Designing a minibinder for a bacterial sugar phosphate isomerase/epimerase family protein

How can a small protein satisfy backbone hydrogen bonds, greasy side chains and scattered charges all at once? This site on a bacterial sugar phosphate isomerase/epimerase family protein presents all three. The starting 64-residue binder pairs its third strand with a target strand and lays its helix against a target helix.

Target: MRELNLGLVIETGARYLLDPRQKHEPTLLAPSATGRARRVEFLTRCLDVCAACQGETVSFWAGVPQPGVEKNQAWDWLLEGAHQVAAAAHERGVVASLEPEPGMLVETVDDYLRLQAAVPSLRLALDTGHLLVTEEREPAAAVREFAAQIGTVALEDMRRGVHEHLPFGEGDMDVPAVLQALHAIRFSGLVCVEMSRESPRAHLMIPQALAYLRQAERQLPTA

Starting binder: MLSVNLFEDGGRYLVVIEASLDDDEPALRILIDIEDPFDPEARELIRRAIREMKDLYEDYVRRR

This is the structural model for those sequences.
């Protein structure tokens, strides 16, 4: 098994999979208990897959409260669902990682810390591009600050304050600084590359992104 | 739709398994980082991940 030192990560966008009429619903913040339970079931099935494949983590997000849901109520539902997901992950010997997402209930890494205080076993799925959007932290600084909590890292390029994916090198991401930070904390997990806006060209963009990242890695200290 | 792609970078390989219901982003994505895709254990893992993803995806498509 040593030669299978695996980075296996599951990303759970759902995107109509749970409801053909609604892209992301039901979420952990759905007004109905049945809806929230369906999201927990889905994430639990993803945890089953992760466990069956000896994967590192399942990445999930909190969701957006429906109109009329008070923020405190949404947090209470989130905590209930997050405890259930964490319990399911523990039972399977896998890690669940929560991704802060611009526009969602858990938007910032400070929101993640609030959640982690109540659900200590949840790790952080850190999308470095989202940090450019929220401008809450420099991406490399966040990698260092959250070294103990990171379950997985997503690397993508964006302009500051704009939630729009760009090809590497065309946005504001300091890729060498992020890679240096990951090296400094001795991160051994999978670094995921997000190419969603470029999906029709993914077969071209992924090799280009890997080449760019490889060049940036050559700037890292050898010892 | 289910897709599997293999990418090579610096002597390592990235396997990307995606299940999609629209043209924008996948509903599910499994990312696997391996040293040798021809190693029997790595090949068995990839095969298992594809099967598990397919079973989960098809189950939810059927039930929605």
């Amino acid at each position: 098994m040593r030669e299978l030192n695996l980075g296996l990560v599951i990303e759970t966008g759902a995107r109509y999979l749970l409801d053909p009429r609604q892209k992301h619903e039901p979420t952990l913040l759905a007004p109905s208990a049945t809806g929230r339970a369906r999201r927990v079931e889905f994430l639990t099935r993803c945890l089953d897959v992760c466990a069956a494949c000896q994967g590192e983590t399942v990445s999930f997000w909190a969701g957006v409260p429906q109109p009329g849901v008070e923020k405190n109520q949404a947090w209470d539902w989130l905590l209930e669902g997050a405890h259930q997901v964490a319990a399911a992950a523990h039972e399977r010997g896998v890690v669940a990682s929560l991704e802060p997402e611009p526009g969602m209930l858990v938007e910032t890494v400070d929101d993640y810390l609030r959640l982690q205080a109540a659900v200590p076993s949840l790790r952080l799925a850190l999308d470095t591009g989202h940090l450019l959007v929220t401008e809450e932290r420099e991406p490399a600084a966040a990698v260092r600050e959250f070294a103990a909590q990171i379950g997985t890292v997503a690397l993508e390029d964006m302009r500051r304050g704009v939630h729009e994916h760009l090809p590497f090198g065309e946005g504001d991401m300091d890729v060498p600084a992020v890679l240096q930070a990951l090296h400094a904390i001795r991160f051994s997990g999978l670094v995921c590359v997000e190419m969603s806006r470029e999906s029709p060209r993914a077969h071209l963009m992924i090799p280009q992104a890997l080449a760019y990242l490889r060049q940036a890695e050559r700037q890292l200290p050898t010892a | 739709m289910l897709s599997v792609n293999l990418f090579e970078d610096g002597g390592r390989y990235l396997v990307v398994i995606e299940a999609s219901l629209d043209d924008d982003e996948p509903a599910l994505r499994i990312l696997i980082d391996i040293e040798d895709p021809f190693d029997p254990e790595a090949r068995e893992l990839i095969r298992r991940a594809i099967r598990e993803m397919k079973d989960l995806y098809e189950d939810y498509v059927r039930r929605r």

All structures and binding outcomes here are computed, not measured. Each candidate applies swaps to the working design, the best binder so far.

1. What does R12E+L28M+R29L+D39W do? On the third strand, L28 touches target T12, L17 and F42, while R29 pairs backbones with target E11 and forms salt bridges to E11 and E194. Second-strand R12 grazes target N5, and loop residue D39 has no steady partner. Prediction: the set is computed to be strongly unfavorable, with no reliable placement of the binder. Losing R29's salt bridges may contribute, though no swap is tested alone.

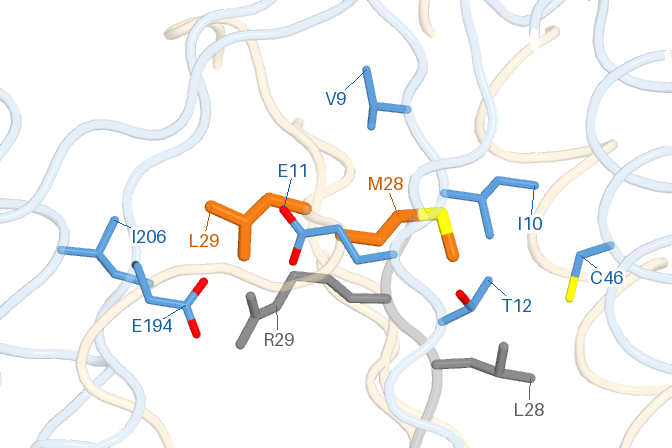
R29L and L28M, overlaid on the earlier pose near target E11, T12 and E194, with old side chains gray, new ones orange and target residues blue. The close-ups each come from a single predicted structure, whose polar contacts are dashed; the text counts only contacts that most of the models share.

2. How does R29D+I30F+L31K fare? Along the third strand, R29 bridges to target E11 and E194, I30 meets target L8 and I10, and L31 pairs with target V9 while touching L190 and C192. Prediction: a strongly unfavorable result is computed. The binder shifts: D29 bridges to target R15, K31 takes over the two glutamates, and F30 only brushes target E11. The rearranged charges may pull the strand out of its backbone pairing.

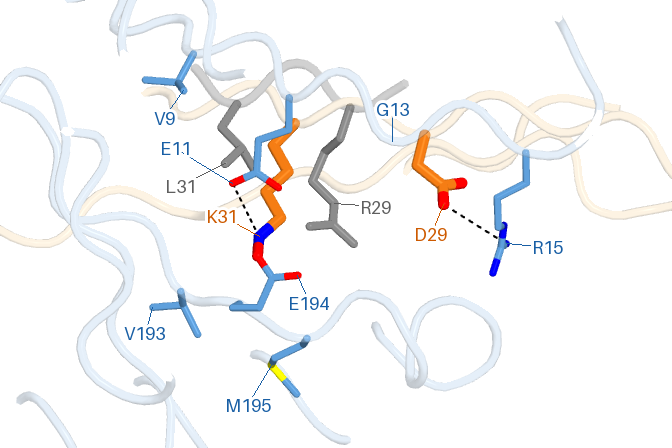
L31K and R29D with target V9, E11, R15 and E194.

3. What follows from D9N? First-strand D9 lies against target L210 and R214, forming a salt bridge with the latter. Prediction: the swap is computed to be favorable and joins the working design. N9 keeps only target L210, while binder R12 and E35 gain hydrogen bonds to target N5. A neutral amide may be cheaper to bury beside leucine than a carboxylate, even at the price of a salt bridge.

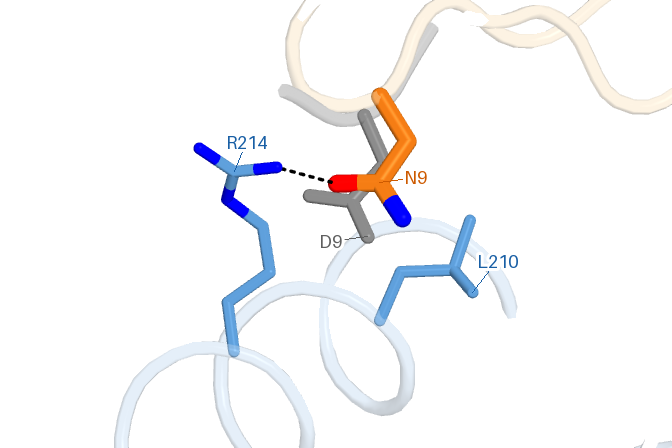
D9N beside target L210 and R214.

4. What about L31V+R48A+Y57R+D59N? Strand residue L31 pairs with target V9 and touches E11, L190 and C192. From the helix, R48 hydrogen-bonds to target A52's backbone, Y57 touches target L17, and D59 bridges to target R45. Prediction: these swaps are computed to be highly unfavorable, leaving no dependable bound structure. Removing polar links while placing a charge beside target L17 could be responsible.

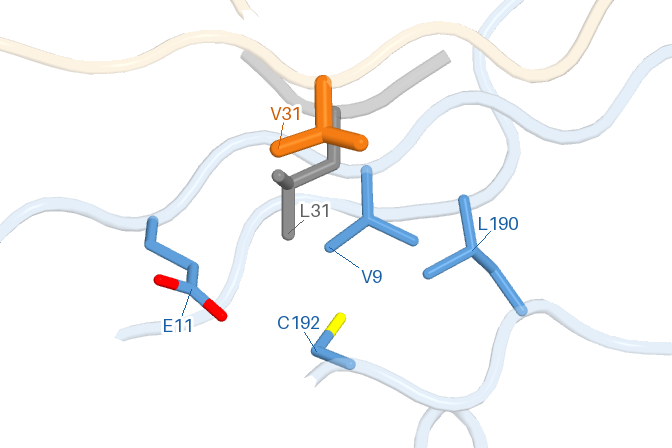
L31V overlaid on the earlier pose, with target V9, E11, L190 and C192.

5. What happens with L21V+L28I+E58L+Y60F? Loop residue L21 touches target Y16 and L17, and strand residue L28 touches target T12, L17 and F42. On the helix, E58 has no steady partner, while Y60 sits among target L17, L18, R38 and F42, hydrogen-bonding to E41 and the F42 backbone. Prediction: the combination is computed to be favorable, and all four swaps carry forward. F60 loses the hydrogen bonds but keeps its neighbors and also rests against target E41 and R45. V21 retains its contacts, I28 loses target T12, and L58 stays off the interface. The pocket may prefer a ring with no hydroxyl to bury, but the credit is shared.

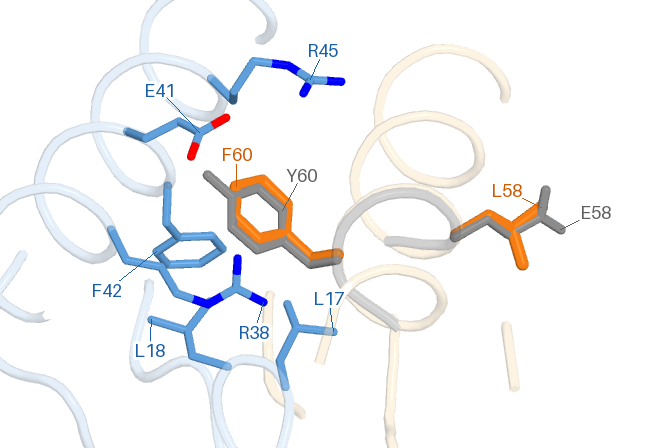
Y60F and E58L with target L17, L18, R38, E41, F42 and R45.

6. Where does R12Y+R29M+R63Q+R64K lead? In the strands, R12 bonds to target N5's backbone, and R29 pairs and bridges with target E11. At the helix end, R63 bridges to target E41 near the like charges of R38 and R45, while R64 contacts target Y16 and P20. Prediction: the candidate is computed to be strongly unfavorable and cannot be placed with confidence. As in the first candidate, an uncharged residue 29 is a plausible but unproven cause.

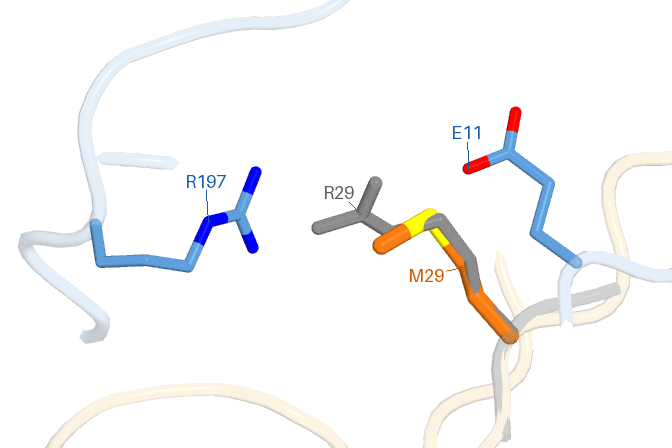
R29M near target E11 and R197.

7. What is the effect of F60W? Helix residue F60 is surrounded by target L17, L18, R38, E41, F42 and R45. Prediction: this single swap is computed to be strongly unfavorable. W60 keeps all but target R45, and binder L56 trades target F42 for V49. The contact changes are modest for such a loss, but the larger ring probably disturbs how the helix sits.

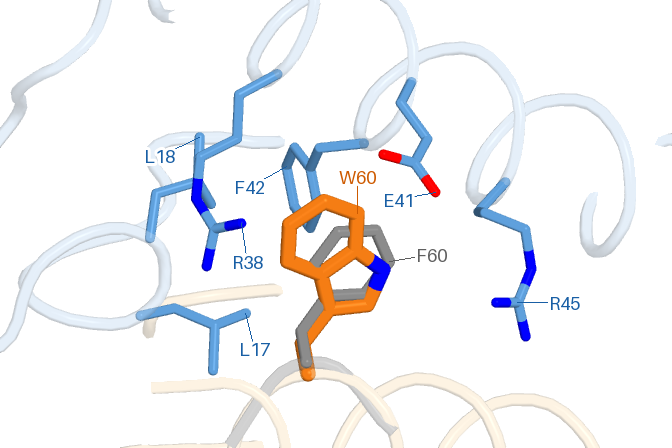
F60W among target L17, L18, R38, E41, F42 and R45.

8. How does A27V+I28A+D33I compare? On the third strand, A27 pairs with target G13 and A14, I28 touches target L17 and F42, and D33 pairs with target G7. Prediction: the trio is computed to be highly unfavorable. V27 and I33 preserve the backbone bonds, but A28 scarcely reaches target E11 and F42, and binder D22 loses its bridge to target R15. Alanine likely leaves a hydrophobic space underfilled.

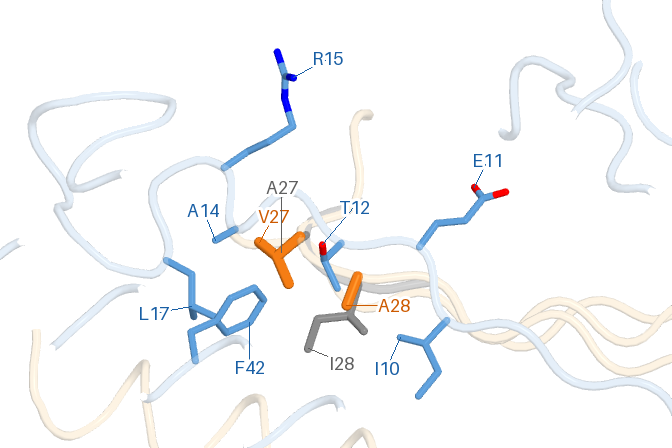
A27V and I28A with target A14, R15, L17 and F42.

9. What comes of E35P+Y57F+V61L? Loop residue E35 hydrogen-bonds to target N5. On the helix, Y57 touches target L17, which binder V61 only skims. Prediction: the set is computed to be favorable and enters the working design. P35 rests against target N5, and both F57 and L61 contact target L17. Fuller nonpolar cover for that leucine may help, as may a loop stiffened by proline.

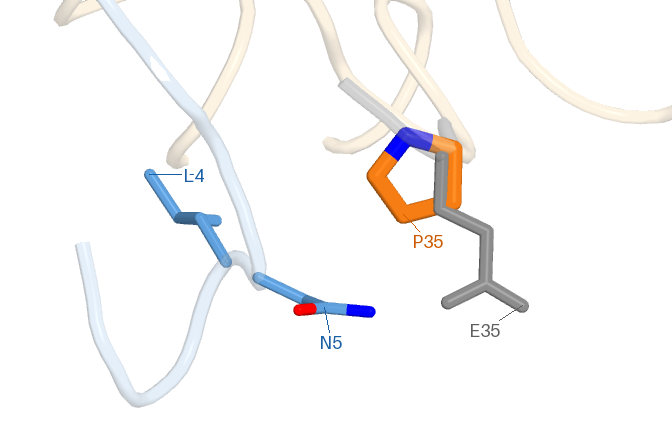
E35P beside target L4 and N5.

10. What does I34V+M53L+D55E bring? Strand residue I34 touches target L6, while helix residues M53 and D55 graze target V49 and R45, respectively. Prediction: the computed effect is about neutral, so the working design stands. Each new residue keeps its predecessor's partner, although binder L31 loses target L190 and binder P35 loses target N5. These conservative swaps seem tolerated.

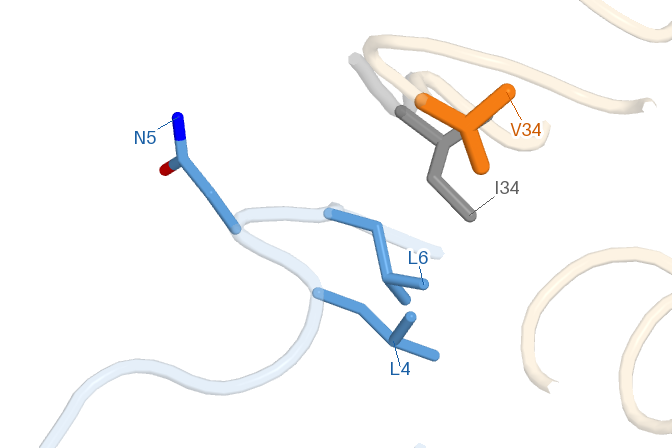
I34V with target L4, N5 and L6.

11. And I34V+F38K+D55E? Again I34 meets target L6 and D55 skims target R45, while loop residue F38 has no lasting contact. Prediction: this is computed to make little difference and is not kept. V34 and E55 behave as before, and a few contacts shift elsewhere. K38 stays clear of the target, which probably explains why its charge is tolerated.

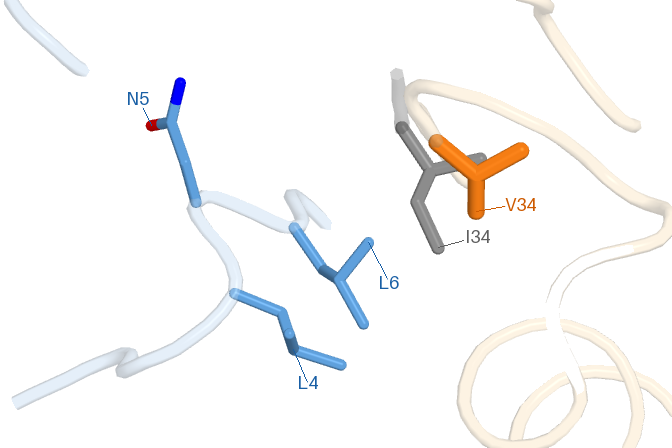
I34V next to target L4, N5 and L6.

12. How does I28W+P35T+E52V turn out? Strand residue I28 touches target L17 and F42, loop residue P35 meets target N5, and helix residue E52 lies against target V49 and A52. Prediction: together they are computed to be strongly unfavorable. W28 contacts target C46 instead, T35 bonds to target L4's backbone, and V52 keeps only target V49. Binder I30, L31 and L56 each lose a partner, suggesting that tryptophan wedges the core apart.

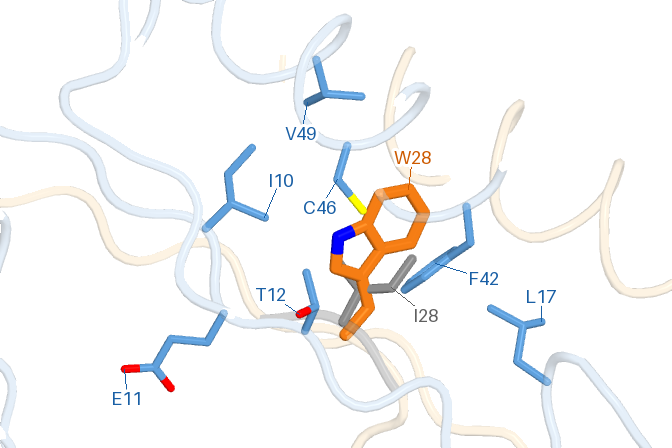
I28W among target I10, L17, F42 and C46.

13. What does V21F do? Loop residue V21 touches target Y16 and L17. Prediction: the swap is computed to be unfavorable. F21 keeps both partners, but binder L61 loses target L17. A spot that accommodates leucine or valine may be too crowded for a rigid ring.

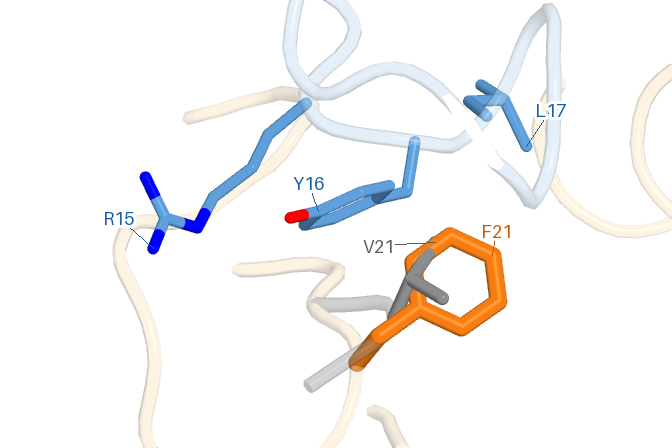
V21F beside target R15, Y16 and L17.

14. What results from D33I+F60D+R63Y? Strand residue D33 pairs with target G7. On the helix, F60 fills the pocket around target L17 and F42, and R63 bridges to target E41. Prediction: the outcome is computed to be highly unfavorable. I33 keeps its pairing, and Y63 merely brushes target R38. D60 gains salt bridges to target R38 and R45 but loses L18, E41 and F42, so charge pairing apparently cannot replace the buried ring.

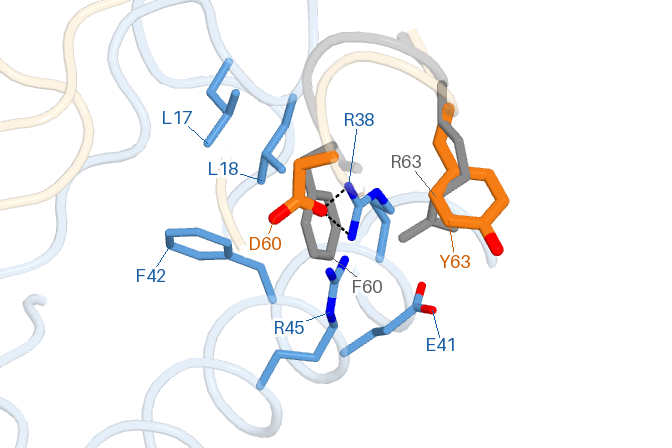
F60D and R63Y with target L17, R38, E41, F42 and R45.

15. How does F7M+E25T+P26A+E52F fare? First-strand F7 touches target I206 and P207, loop residues E25 and P26 lightly contact the region around target R15, and helix residue E52 meets target V49 and A52. Prediction: this set is computed to be strongly unfavorable. M7 has no steady contact, while A26 and F52 keep the earlier partners. T25 hydrogen-bonds to target R15, but binder D22 and D24 lose contacts with it. Either the missing F7 ring or the rearranged loop could explain the loss.

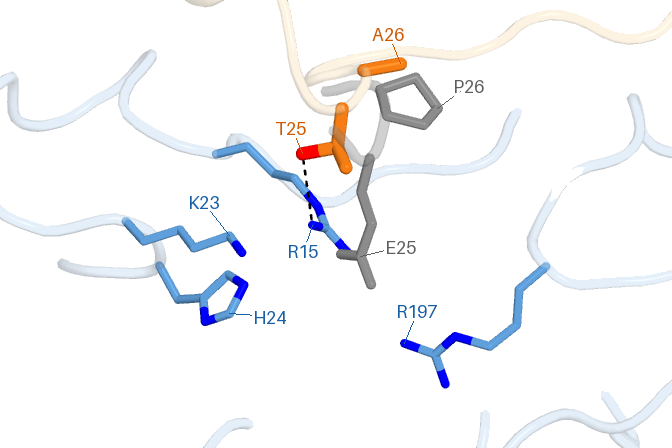
E25T and P26A near target R15, K23, H24 and R197.

The best design is candidate 9, which carries D9N+L21V+L28I+E35P+Y57F+E58L+Y60F+V61L. It is computed to be far more favorable than the start, with a confidently predicted interface.

Final binder: MLSVNLFENGGRYLVVIEASVDDDEPAIRILIDIPDPFDPEARELIRRAIREMKDLFLDFLRRR

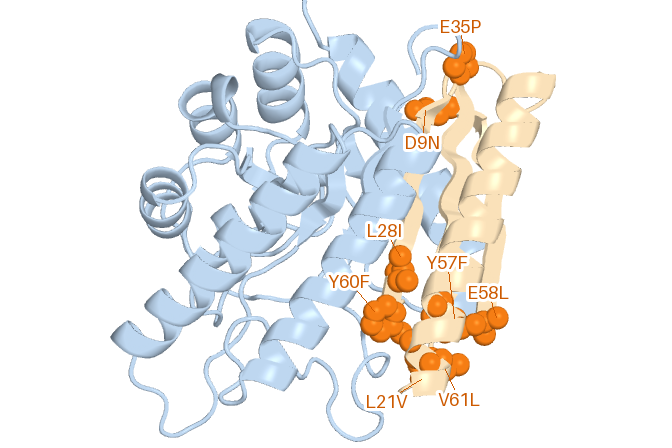
The final complex, with the target pale blue, the binder pale orange and side chains that differ from the start as orange spheres.

The predictions favor a binder whose residues 27, 29, 31 and 33 pair backbones with the target stretch from G7 to A14. Along that strand, they favor a medium aliphatic side chain at 28, hydrophobic ones at 30 and 31, and arginine at 29 facing target E11 and E194. These preferences are inferred from combined swaps, as is the value of binder F7 against target I206 and P207.

Around target L17 and F42, the predictions favor close-fitting nonpolar cover: phenylalanine at binder 57 and 60, leucine at 61 and a compact aliphatic residue at 21. At the edges, they prefer asparagine to aspartate at binder 9, and the best design keeps D22 and D24 beside target R15. They argue against tryptophan at binder 60 and phenylalanine at 21 and, less directly, against aspartate at 60, very small or very large residues at 28, and removing the positive charge at 29.